# Editing a minibinder against a mosquito MD-2-related protein

The target is an MD-2-related lipid-recognition domain-containing protein from the Culex pipiens complex, possibly represented here by a single domain. The site spans a charged strand and loop, a short leucine-bearing helix, and neighbouring loops that mix hydrophobic and polar side chains. All structures and binding effects described here are computed, not measured.

Target sequence: MYLSFAFLVVFLSLLKHSNAVLSVDFDDDFRECGNGKPMVGMDFSYFQILPEDNGSVTLNGTVKFTKDHENPTKWNMYTERLERGSWIPGIVSRDVRDICLLLQMPHEVWYPYTHIMKQKSCPYRVGHEEHINNMNIGNFAAMLKVPPSFIGEWRMYYEITSTRNGKRVVECMTIPITVSEV

Starting sequence of the 93-residue binder: EENLFGFSKEDFKKILRRYFKNNKGADPEDTAIQLVEVILGIKFEEKGYMVPPGINLLDVDPDEMPEEMREDFLEAKEEAEELVEELLEEVLK

Backbone model:
């Protein structure tokens, strides 16, 4: 976190009267982080996140769970942001001791995806599939109250720590996103 | 407030009962901390502040806040802690 929390809250609070309609565009697929940590035990190869002209997002395809994880399932989200041609650590981060408790909390960054899943709670076992048929989930940016100051290019990183066969396992996935005005 | 972000107190209890049913080894203290984080965010927004998405509010140092914001944050935190304590007592009895 390179900016103080107080500065960010004051700055964002001054912007809460903005009239801008924003969109969050997912230009690519979830993929391995490239940092030596294996891919998260989910297969997104047949899953699409489709932007709409009005800033809403349509989800289509299948997500398959490819590994079991014993509880708790720790979730650590952090970001990078493109600033003046360089990727620097972003101010957005979320560290959760067990995502399974918070999976369906509406203001969480995963809720745009998780609220449409047929299975609403952990555990998600190897072989479980979620099938999504062209479901418009609305405007991701509006749902999460993304402020105009976040306009730009970001890399989202999701690290998942859990136990498998009594051993600590750390997995990671990343996805680039663009926040823009509609 | 009873209806936090569209969730009633009964909605939180349903989530908690399902969570403990599905996770028999879950630590109530760790569960409390996570719920306080969520509810603190909701209550702080009710006081007029925009909470950035993906921020771990319990890791924030209140001494870095302007006095009025700090007072509002600490009040929201106390309210969240009291509600979470009540929820867990009711669910785990």
């Amino acid at each position: 976190m390179y900016l103080s929390f107080a500065f960010l809250v004051v700055f964002l609070s001054l912007l809460k009267h903005s009239n801008a309609v924003l969109s969050v565009d997912f230009d690519d697929d979830f993929r391995e982080c490239g940092n030596g940590k294996p891919m998260v035990g989910m297969d997104f190869s047949y899953f699409q996140i489709l932007p709409e002209d009005n800033g809403s997002v349509t989800l289509n395809g299948t997500v398959k769970f490819t590994k079991d994880h014993e509880n708790p399932t720790k979730w650590n989200m952090y970001t990078e942001r493109l600033e003046r041609g360089s990727w620097i650590p972003g101010i957005v981060s979320r560290d959760v001791r067990d995502i399974c408790l918070l999976l369906q909390m509406p203001h969480e960054v995963w809720y745009p995806y998780t609220h449409i899943m047929k299975q609403k709670s952990c555990p998600y076992r190897v072989g479980h599939e979620e099938h999504i048929n062209n479901m418009n989930i609305g405007n991701f940016a509006a749902m999460l109250k993304v402020p105009p100051s976040f306009i730009g290019e970001w890399r989202m990183y999701y690290e998942i720590t859990s136990t498998r066969n009594g051993k600590r396992v750390v997995e990671c996935m990343t996805i680039p996103i663009t926040v823009s005005e509609v | 407030e009873e209806n936090l972000f569209g969730f009633s107190k009964e909605d939180f209890k349903k989530i908690l009962r399902r969570y403990f049913k599905n996770n028999k080894g879950a630590d109530p203290e760790d569960t409390a901390i996570q719920l306080v984080e969520v509810i603190l965010g909701i209550k702080f927004e009710e006081k007029g502040y925009m909470v950035p998405p993906g921020i771990n509010l319990l890791d924030v140092d209140p001494d870095e806040m302007p006095e009025e914001m700090r007072e509002d944050f600490l009040e929201a935190k106390e309210e969240a802690e009291e509600l979470v304590e009540e929820l867990l007592e009711e669910v785990l009895k």

The binder meets the site mainly through its first two helices and the long loop that follows them. Each trial edits the template, meaning the best design so far. Target residues are identified as such; all others belong to the binder.

## Trial 1: F12L/E37Q/M50W

F12 in helix 1 rests on target M105, E37 in helix 2 forms a salt bridge with target R94, and loop residue M50 touches target L12, S13 and K16. Engineered into the template, these edits loosen predicted binding. L12 keeps its contact and W50 moves toward target P147 and F150, but neutral Q37 loses the bridge, which may contribute.

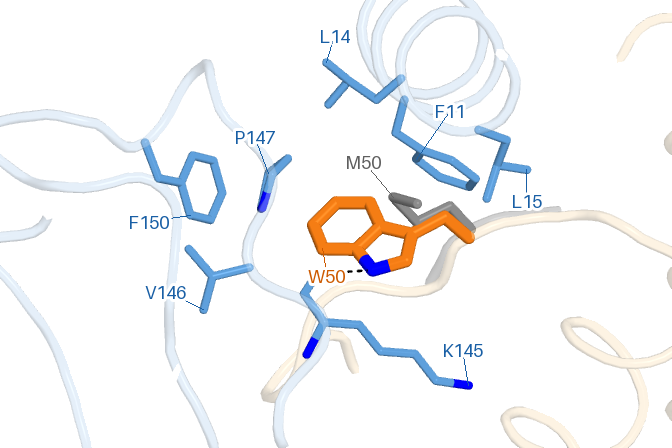
M50W near target L15, K145, P147 and F150, with the old side chain gray, the new one orange and target residues blue. The close-ups each come from a single predicted structure, whose polar contacts are dashed; the text follows the consensus of the predictions, so the two can differ.

## Trial 2: Q34K/E37Y/E45D

Q34 in helix 2 hydrogen-bonds to the backbone of target R97 and D98, while E37 and E45 pair with target R94 and K145. This variant is predicted to bind far less tightly than the template. It cannot be placed reliably. Adding a lysine and removing an acid beside the target's arginines plausibly disfavors docking.

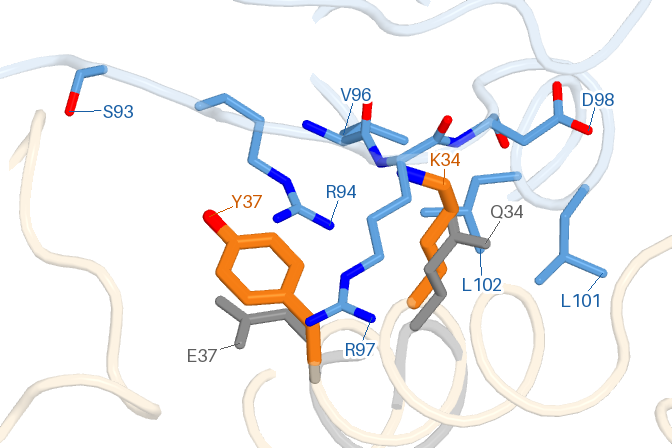
Q34K/E37Y, laid onto the earlier pose, near target R94, R97 and D98.

## Trial 3: L16M/R18Q/I55L/E64Y

In helix 1, L16 grazes target L101 and R18 meets target S121. In the long loop, I55 touches target F5 and S93, and E64 skims target S4 and A6. These edits make a predicted binder about equivalent to the template, which stays. The pose shifts: M16 and Q18 lack steady contacts, while L55 reaches target L8 and Y64 target F5. Gains and losses may cancel.

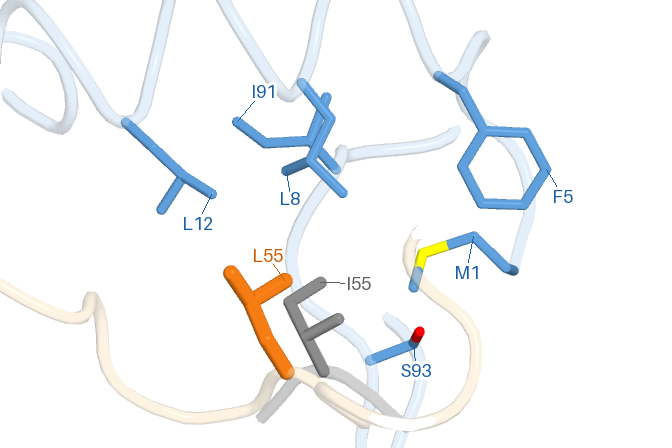
I55L near target F5, L8 and S93.

## Trial 4: D30E/Q34D/V38A/M50V

Along helix 2, D30 pairs with target R97, Q34 bonds to the nearby backbone, and V38 touches target L102; M50 lies against target L12 and K16. Carrying these edits, the binder is impaired in modelled binding. D34 takes over the salt bridge from position 30, and A38 still reaches target L102. The loop, however, loses hydrophobic contacts with the target's N-terminal helix, a possible cause.

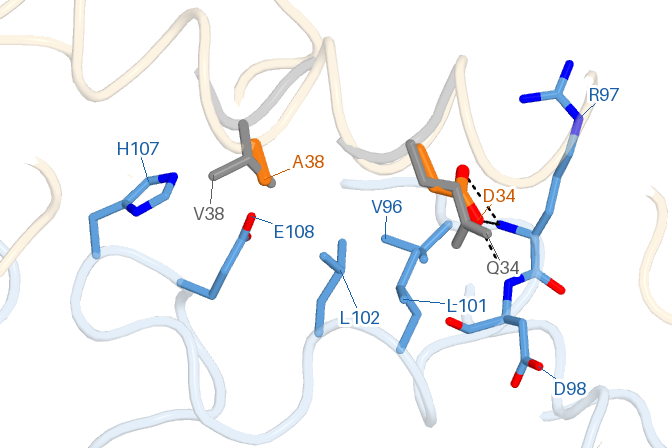
Q34D/V38A near target R97, D98, L102 and H107.

## Trial 5: F7I/Y19W/I33N/V60I

Y19 in helix 1 hydrogen-bonds to target D98 and lies against target C100 and L101. F7, I33 and V60 touch target P106, R97 and F5, respectively. Once these edits are in the sequence, expected affinity is far lower. No dependable pose emerges. Tryptophan is bulkier than tyrosine and lacks its hydroxyl, making Y19W one suspect.

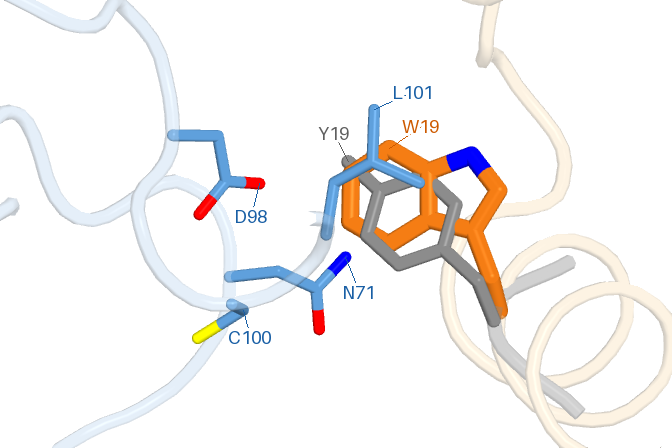
Y19W near target N71, D98, C100 and L101.

## Trial 6: Q34D/E37D/G54L

Q34 bonds to the backbone of target R97 and D98, E37 pairs with target R94, and loop residue G54 makes a backbone hydrogen bond to target S93. Together, the edits tighten predicted binding, and this design becomes the template. The pose shifts, but these polar links survive. D34 adds contact with target V96, and L54 meets target V92 and V109. Short acids beside arginines and added hydrophobic burial could both help.

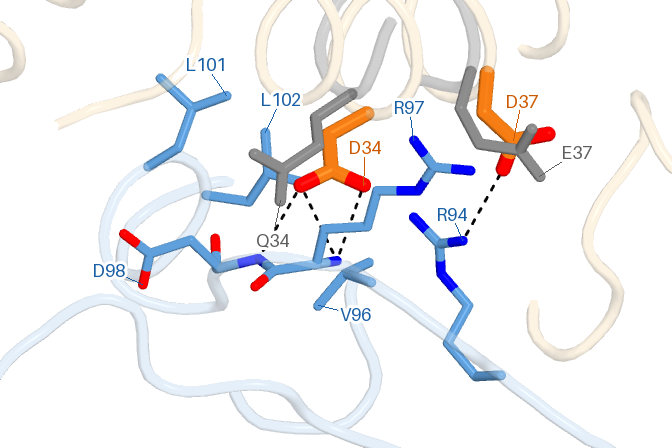
Q34D/E37D near target R94, V96, R97 and D98.

## Trial 7: I15M/E45D/E64R

I15 in helix 1 brushes target L101 and M105, E45 pairs with target K145, and E64 hydrogen-bonds to target S4. The variant is computed to bind much less tightly than the template. In a shifted pose, M15 meets target M105 and R64 target I91. The shorter D45 loses its salt bridge, and I55 its backbone bond to target S93; either loss could matter.

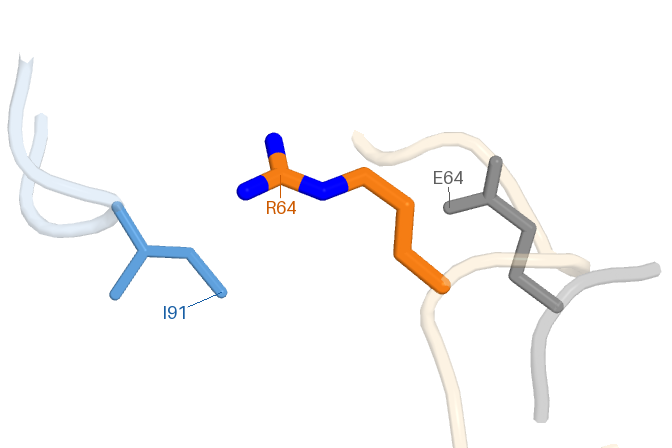
E64R near target I91, with the old binder laid onto the new pose.

## Trial 8: Y19V/D34S/D37I/P53Y

Y19, D34 and D37 make polar links to target D98, R97 and R94, while loop residue P53 touches target L144. Relative to the template, these edits make a far poorer predicted binder. Its position on the target is uncertain. Removing the hydroxyl and both acids probably strips away too much polar complementarity.

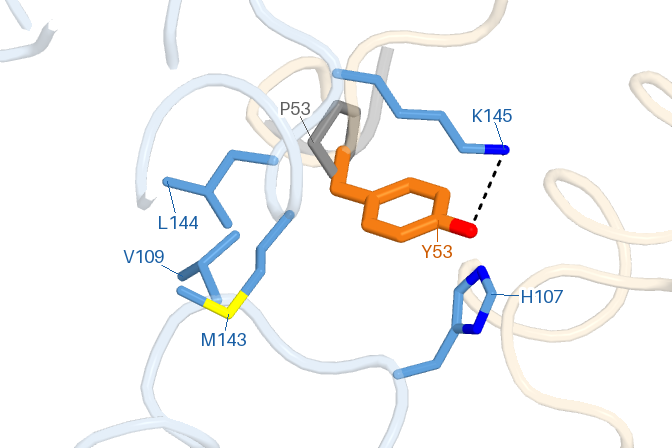
P53Y near target H107, V109, L144 and K145.

## Trial 9: D34L/E45A/N56H

D34 bonds to the backbone of target R97 and D98, E45 pairs with target K145, and loop residue N56 hydrogen-bonds to target R94 and D95. With these edits, the binder is severely impaired in predicted binding. No trustworthy pose is found. Leucine and alanine side chains cannot form hydrogen bonds or salt bridges, a likely handicap here.

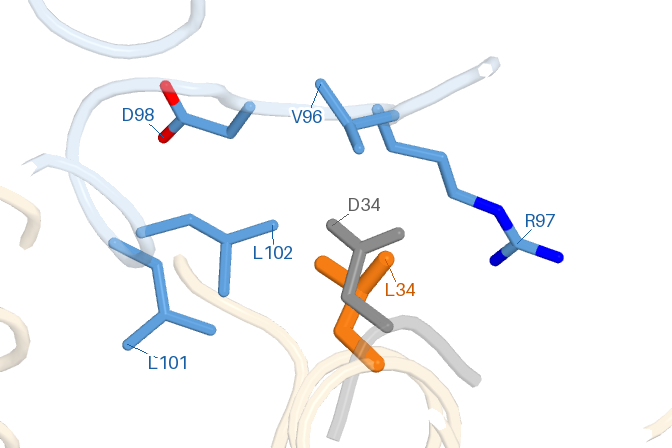
D34L near target V96, R97, D98 and L101.

## Trial 10: L16V/V38Y/N56H

L16 grazes target L101, V38 touches target L102 and H107, and N56 bonds to target R94 and D95. Once the edits are made, expected affinity falls sharply. Y38 gains contacts with target M105 and E108, but the pose shifts, H56 loses its hydrogen bonds, and I55 its link to target S93. The larger side chains may pry the loop away from the target strand.

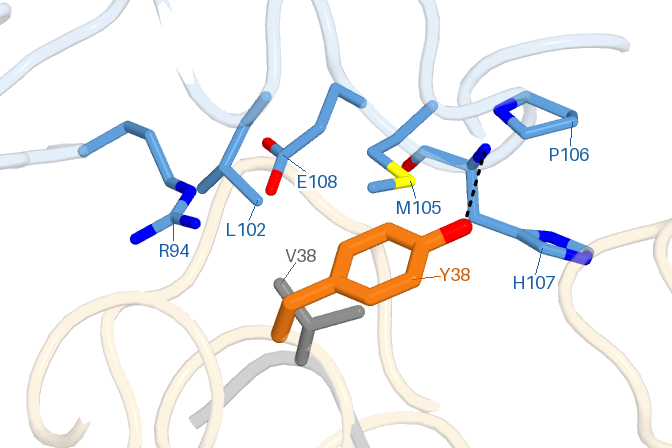
V38Y near target L102, M105, H107 and E108.

## Trial 11: D37M/P53R/L54N

D37 pairs with target R94, P53 touches target L144, and L54 lies against target V92 and V109. Introduced into the template, these edits weaken modelled binding. Both D37's salt bridge and N56's hydrogen bond to target R94 disappear. R53 bonds to target H107 but brings positive charge near target K145, and N54 loses target V109. Repulsion and poorer packing plausibly add up.

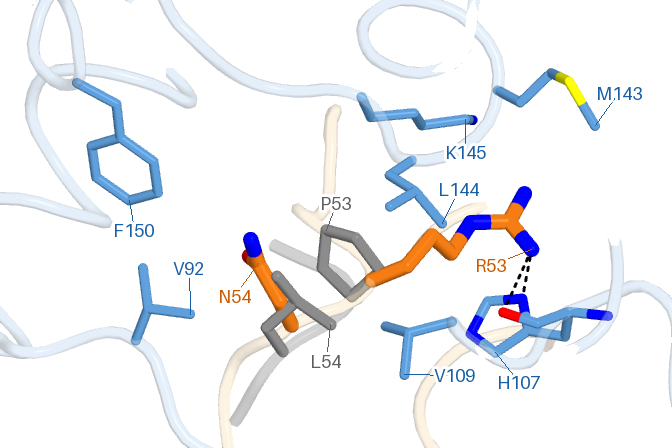
P53R/L54N near target V92, H107, V109, L144 and K145.

## Trial 12: D30E/E45I/M50Q

D30 pairs with target R97, while E45 and M50 both engage target K145. This variant is predicted to bind far less tightly than the template. D34 replaces position 30 in the arginine bridge, but I45 turns to target H107 and Q50 only skims target L14. Abandoning target K145 is a likely cost.

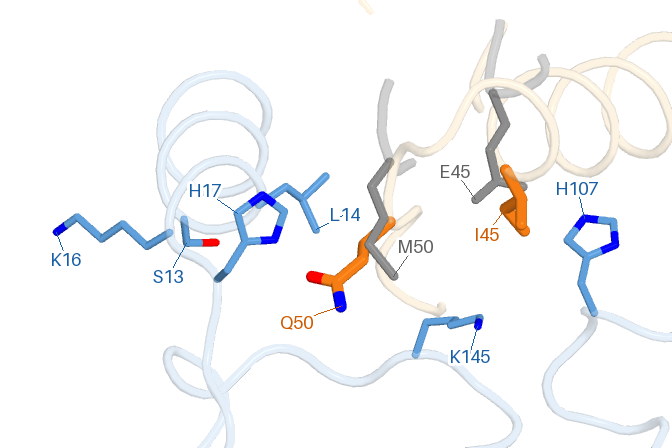
M50Q/E45I near target L14, H107 and K145.

## Trial 13: D34Q/M50Q/L54G

D34 touches target V96 and R97, M50 target K145, and L54 target V92 and V109. These edits, which restore the starting residues at 34 and 54, make a poorer predicted binder than the template. Q34 and G54 keep their hydrogen bonds, but the valine contacts vanish, Q50 leaves the lysine, and I55 loses its bond to target S93. Reduced packing probably contributes.

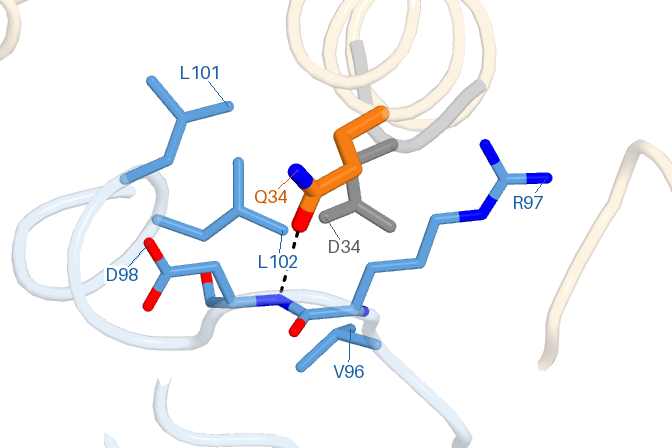
D34Q near target V96, R97, D98 and L101.

## Trial 14: F7M/N23D/V38A/M69A

F7, in the N-terminal loop, covers target M105 and P106, and loop residue N23 hydrogen-bonds to target N71. V38 touches target L102 and H107, and M69 in helix 3 grazes target L14. Carrying these edits, the binder is greatly impaired in computed binding. M7, A38 and A69 all make less contact. D23 loses the hydrogen bond and sits near target D98, where like charges probably repel.

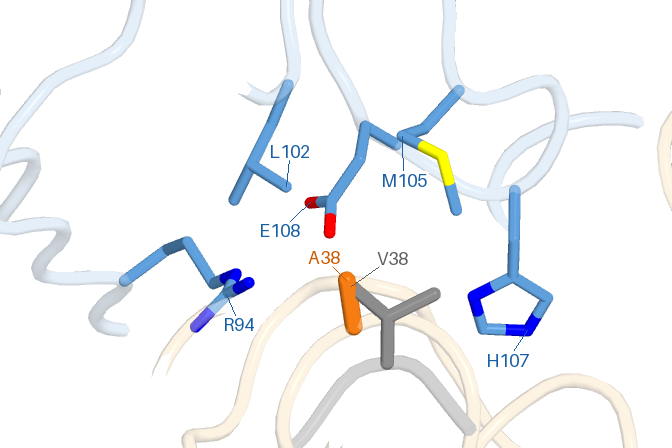
V38A near target L102, M105 and H107.

## Trial 15: D30E/D37E/M50V/M69I

D30 and D37 pair with target R97 and R94, M50 touches target K145, and M69 brushes target L14. With the edits in place, expected affinity is about unchanged, and the template stays. Both salt bridges lapse, so neither appears indispensable. V50 meets target L15 and K145, and L54 reaches target F150, which may compensate.

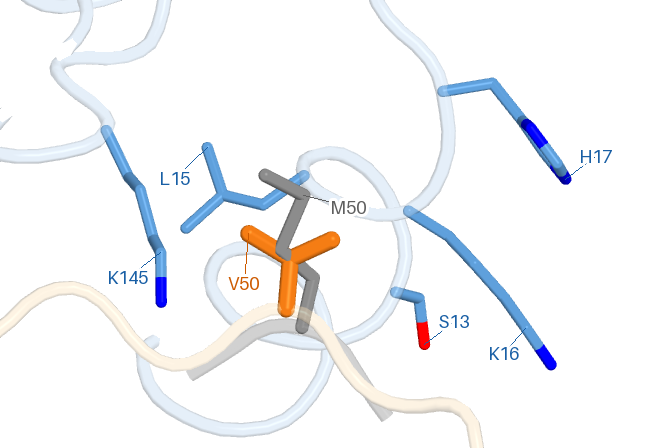
M50V near target L15, K16 and K145.

## Trial 16: E45Q/Y49L/M50F

E45 and M50 engage target K145, while loop residue Y49 has no lasting target contact. Engineered into the template, these edits loosen predicted binding. F50 adds target P147 and L49 skims target L14, but Q45 loses the salt bridge, and I55 and N56 lose bonds to target S93 and R94. The extra packing apparently cannot repay these polar losses.

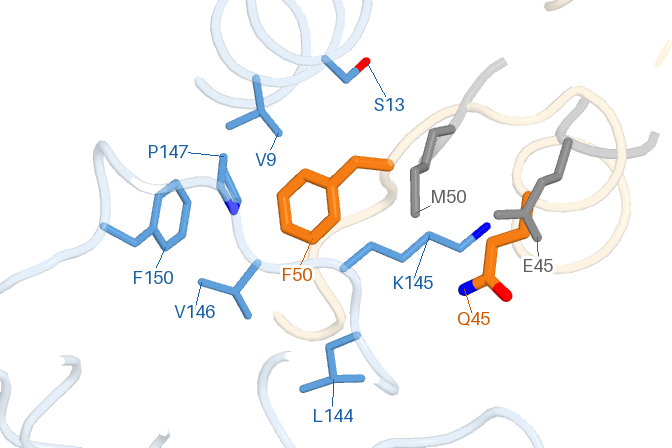
M50F/E45Q near target K145, V146 and P147.

## Trial 17: F5Y/F7M/V38A/P52F

Loop residues F5 and P52 have no steady target contacts in the template. F7 covers target M105 and P106, and V38 touches target L102 and H107. The variant is predicted to bind more tightly and becomes the template. Y5 meets target P106 and H107 and hydrogen-bonds to target K145, while F52 settles against target V92, V146 and F150. M7 and A38 make less contact and also appeared in trial 14, so the new aromatics are the likelier source of the gain, though neither is tested alone.

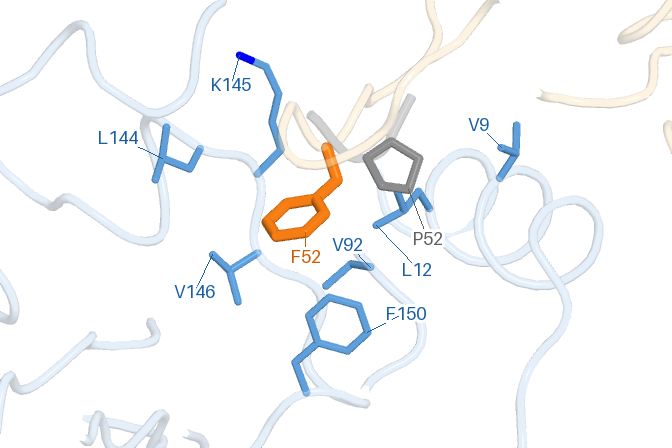
P52F near target V92, V146 and F150.

## Trial 18: R18N/Y19F/N23S

R18 touches target S121, and Y19 and N23 hydrogen-bond to target D98 and N71. Relative to the template, these edits make a far poorer predicted binder. N18 gains a hydrogen bond to target S121, but F19 and S23 lose theirs while retaining their packing. This suggests that shape alone is insufficient at this edge of the site.

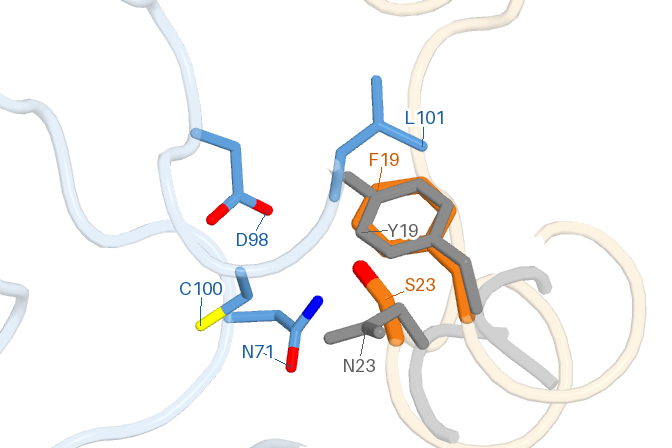
Y19F/N23S near target N71, D98, C100 and L101.

## What this target wants from a binder

The best design comes from trial 17 and carries F5Y/F7M/Q34D/E37D/V38A/P52F/G54L. It is predicted to bind far better than the start, with a confidently modelled interface.

Final sequence: EENLYGMSKEDFKKILRRYFKNNKGADPEDTAIDLVDAILGIKFEEKGYMVFPLINLLDVDPDEMPEEMREDFLEAKEEAEELVEELLEEVLK

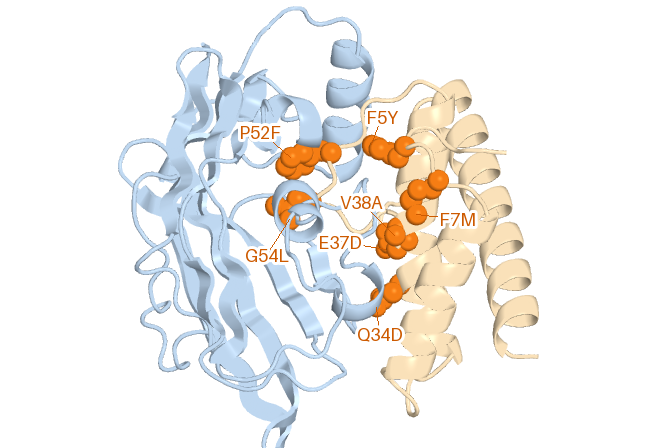
The final complex, with the target pale blue, the binder pale orange and side chains changed from the start as orange spheres.

Because edits came in groups, preferences at single positions remain inferences. The predictions favor a polar framework: tyrosine at 19 for target D98, asparagine at 23 for target N71, glutamate at 45 for target K145, and asparagine at 56 for target R94 and D95. Every variant altering one of these fares worse. Acids at 30, 34 and 37 complement target R97 and R94, with aspartate in the best design, although glutamate can be tolerated at 30 and 37.

The predictions also favor hydrophobic side chains in the long loop: phenylalanine at 52 and leucine at 54 against the patch around target V92, and methionine or valine at 50. The backbone of 54 and 55 should stay bonded to target S93. Elsewhere, tyrosine at 5 reaches target P106 and K145, F12 and I15 cover target M105, and a small residue suffices at 38.

The modelled results argue against positive charge beside target R97 or K145, an acid at 23 near target D98, and bulk that displaces the loop from the target strand.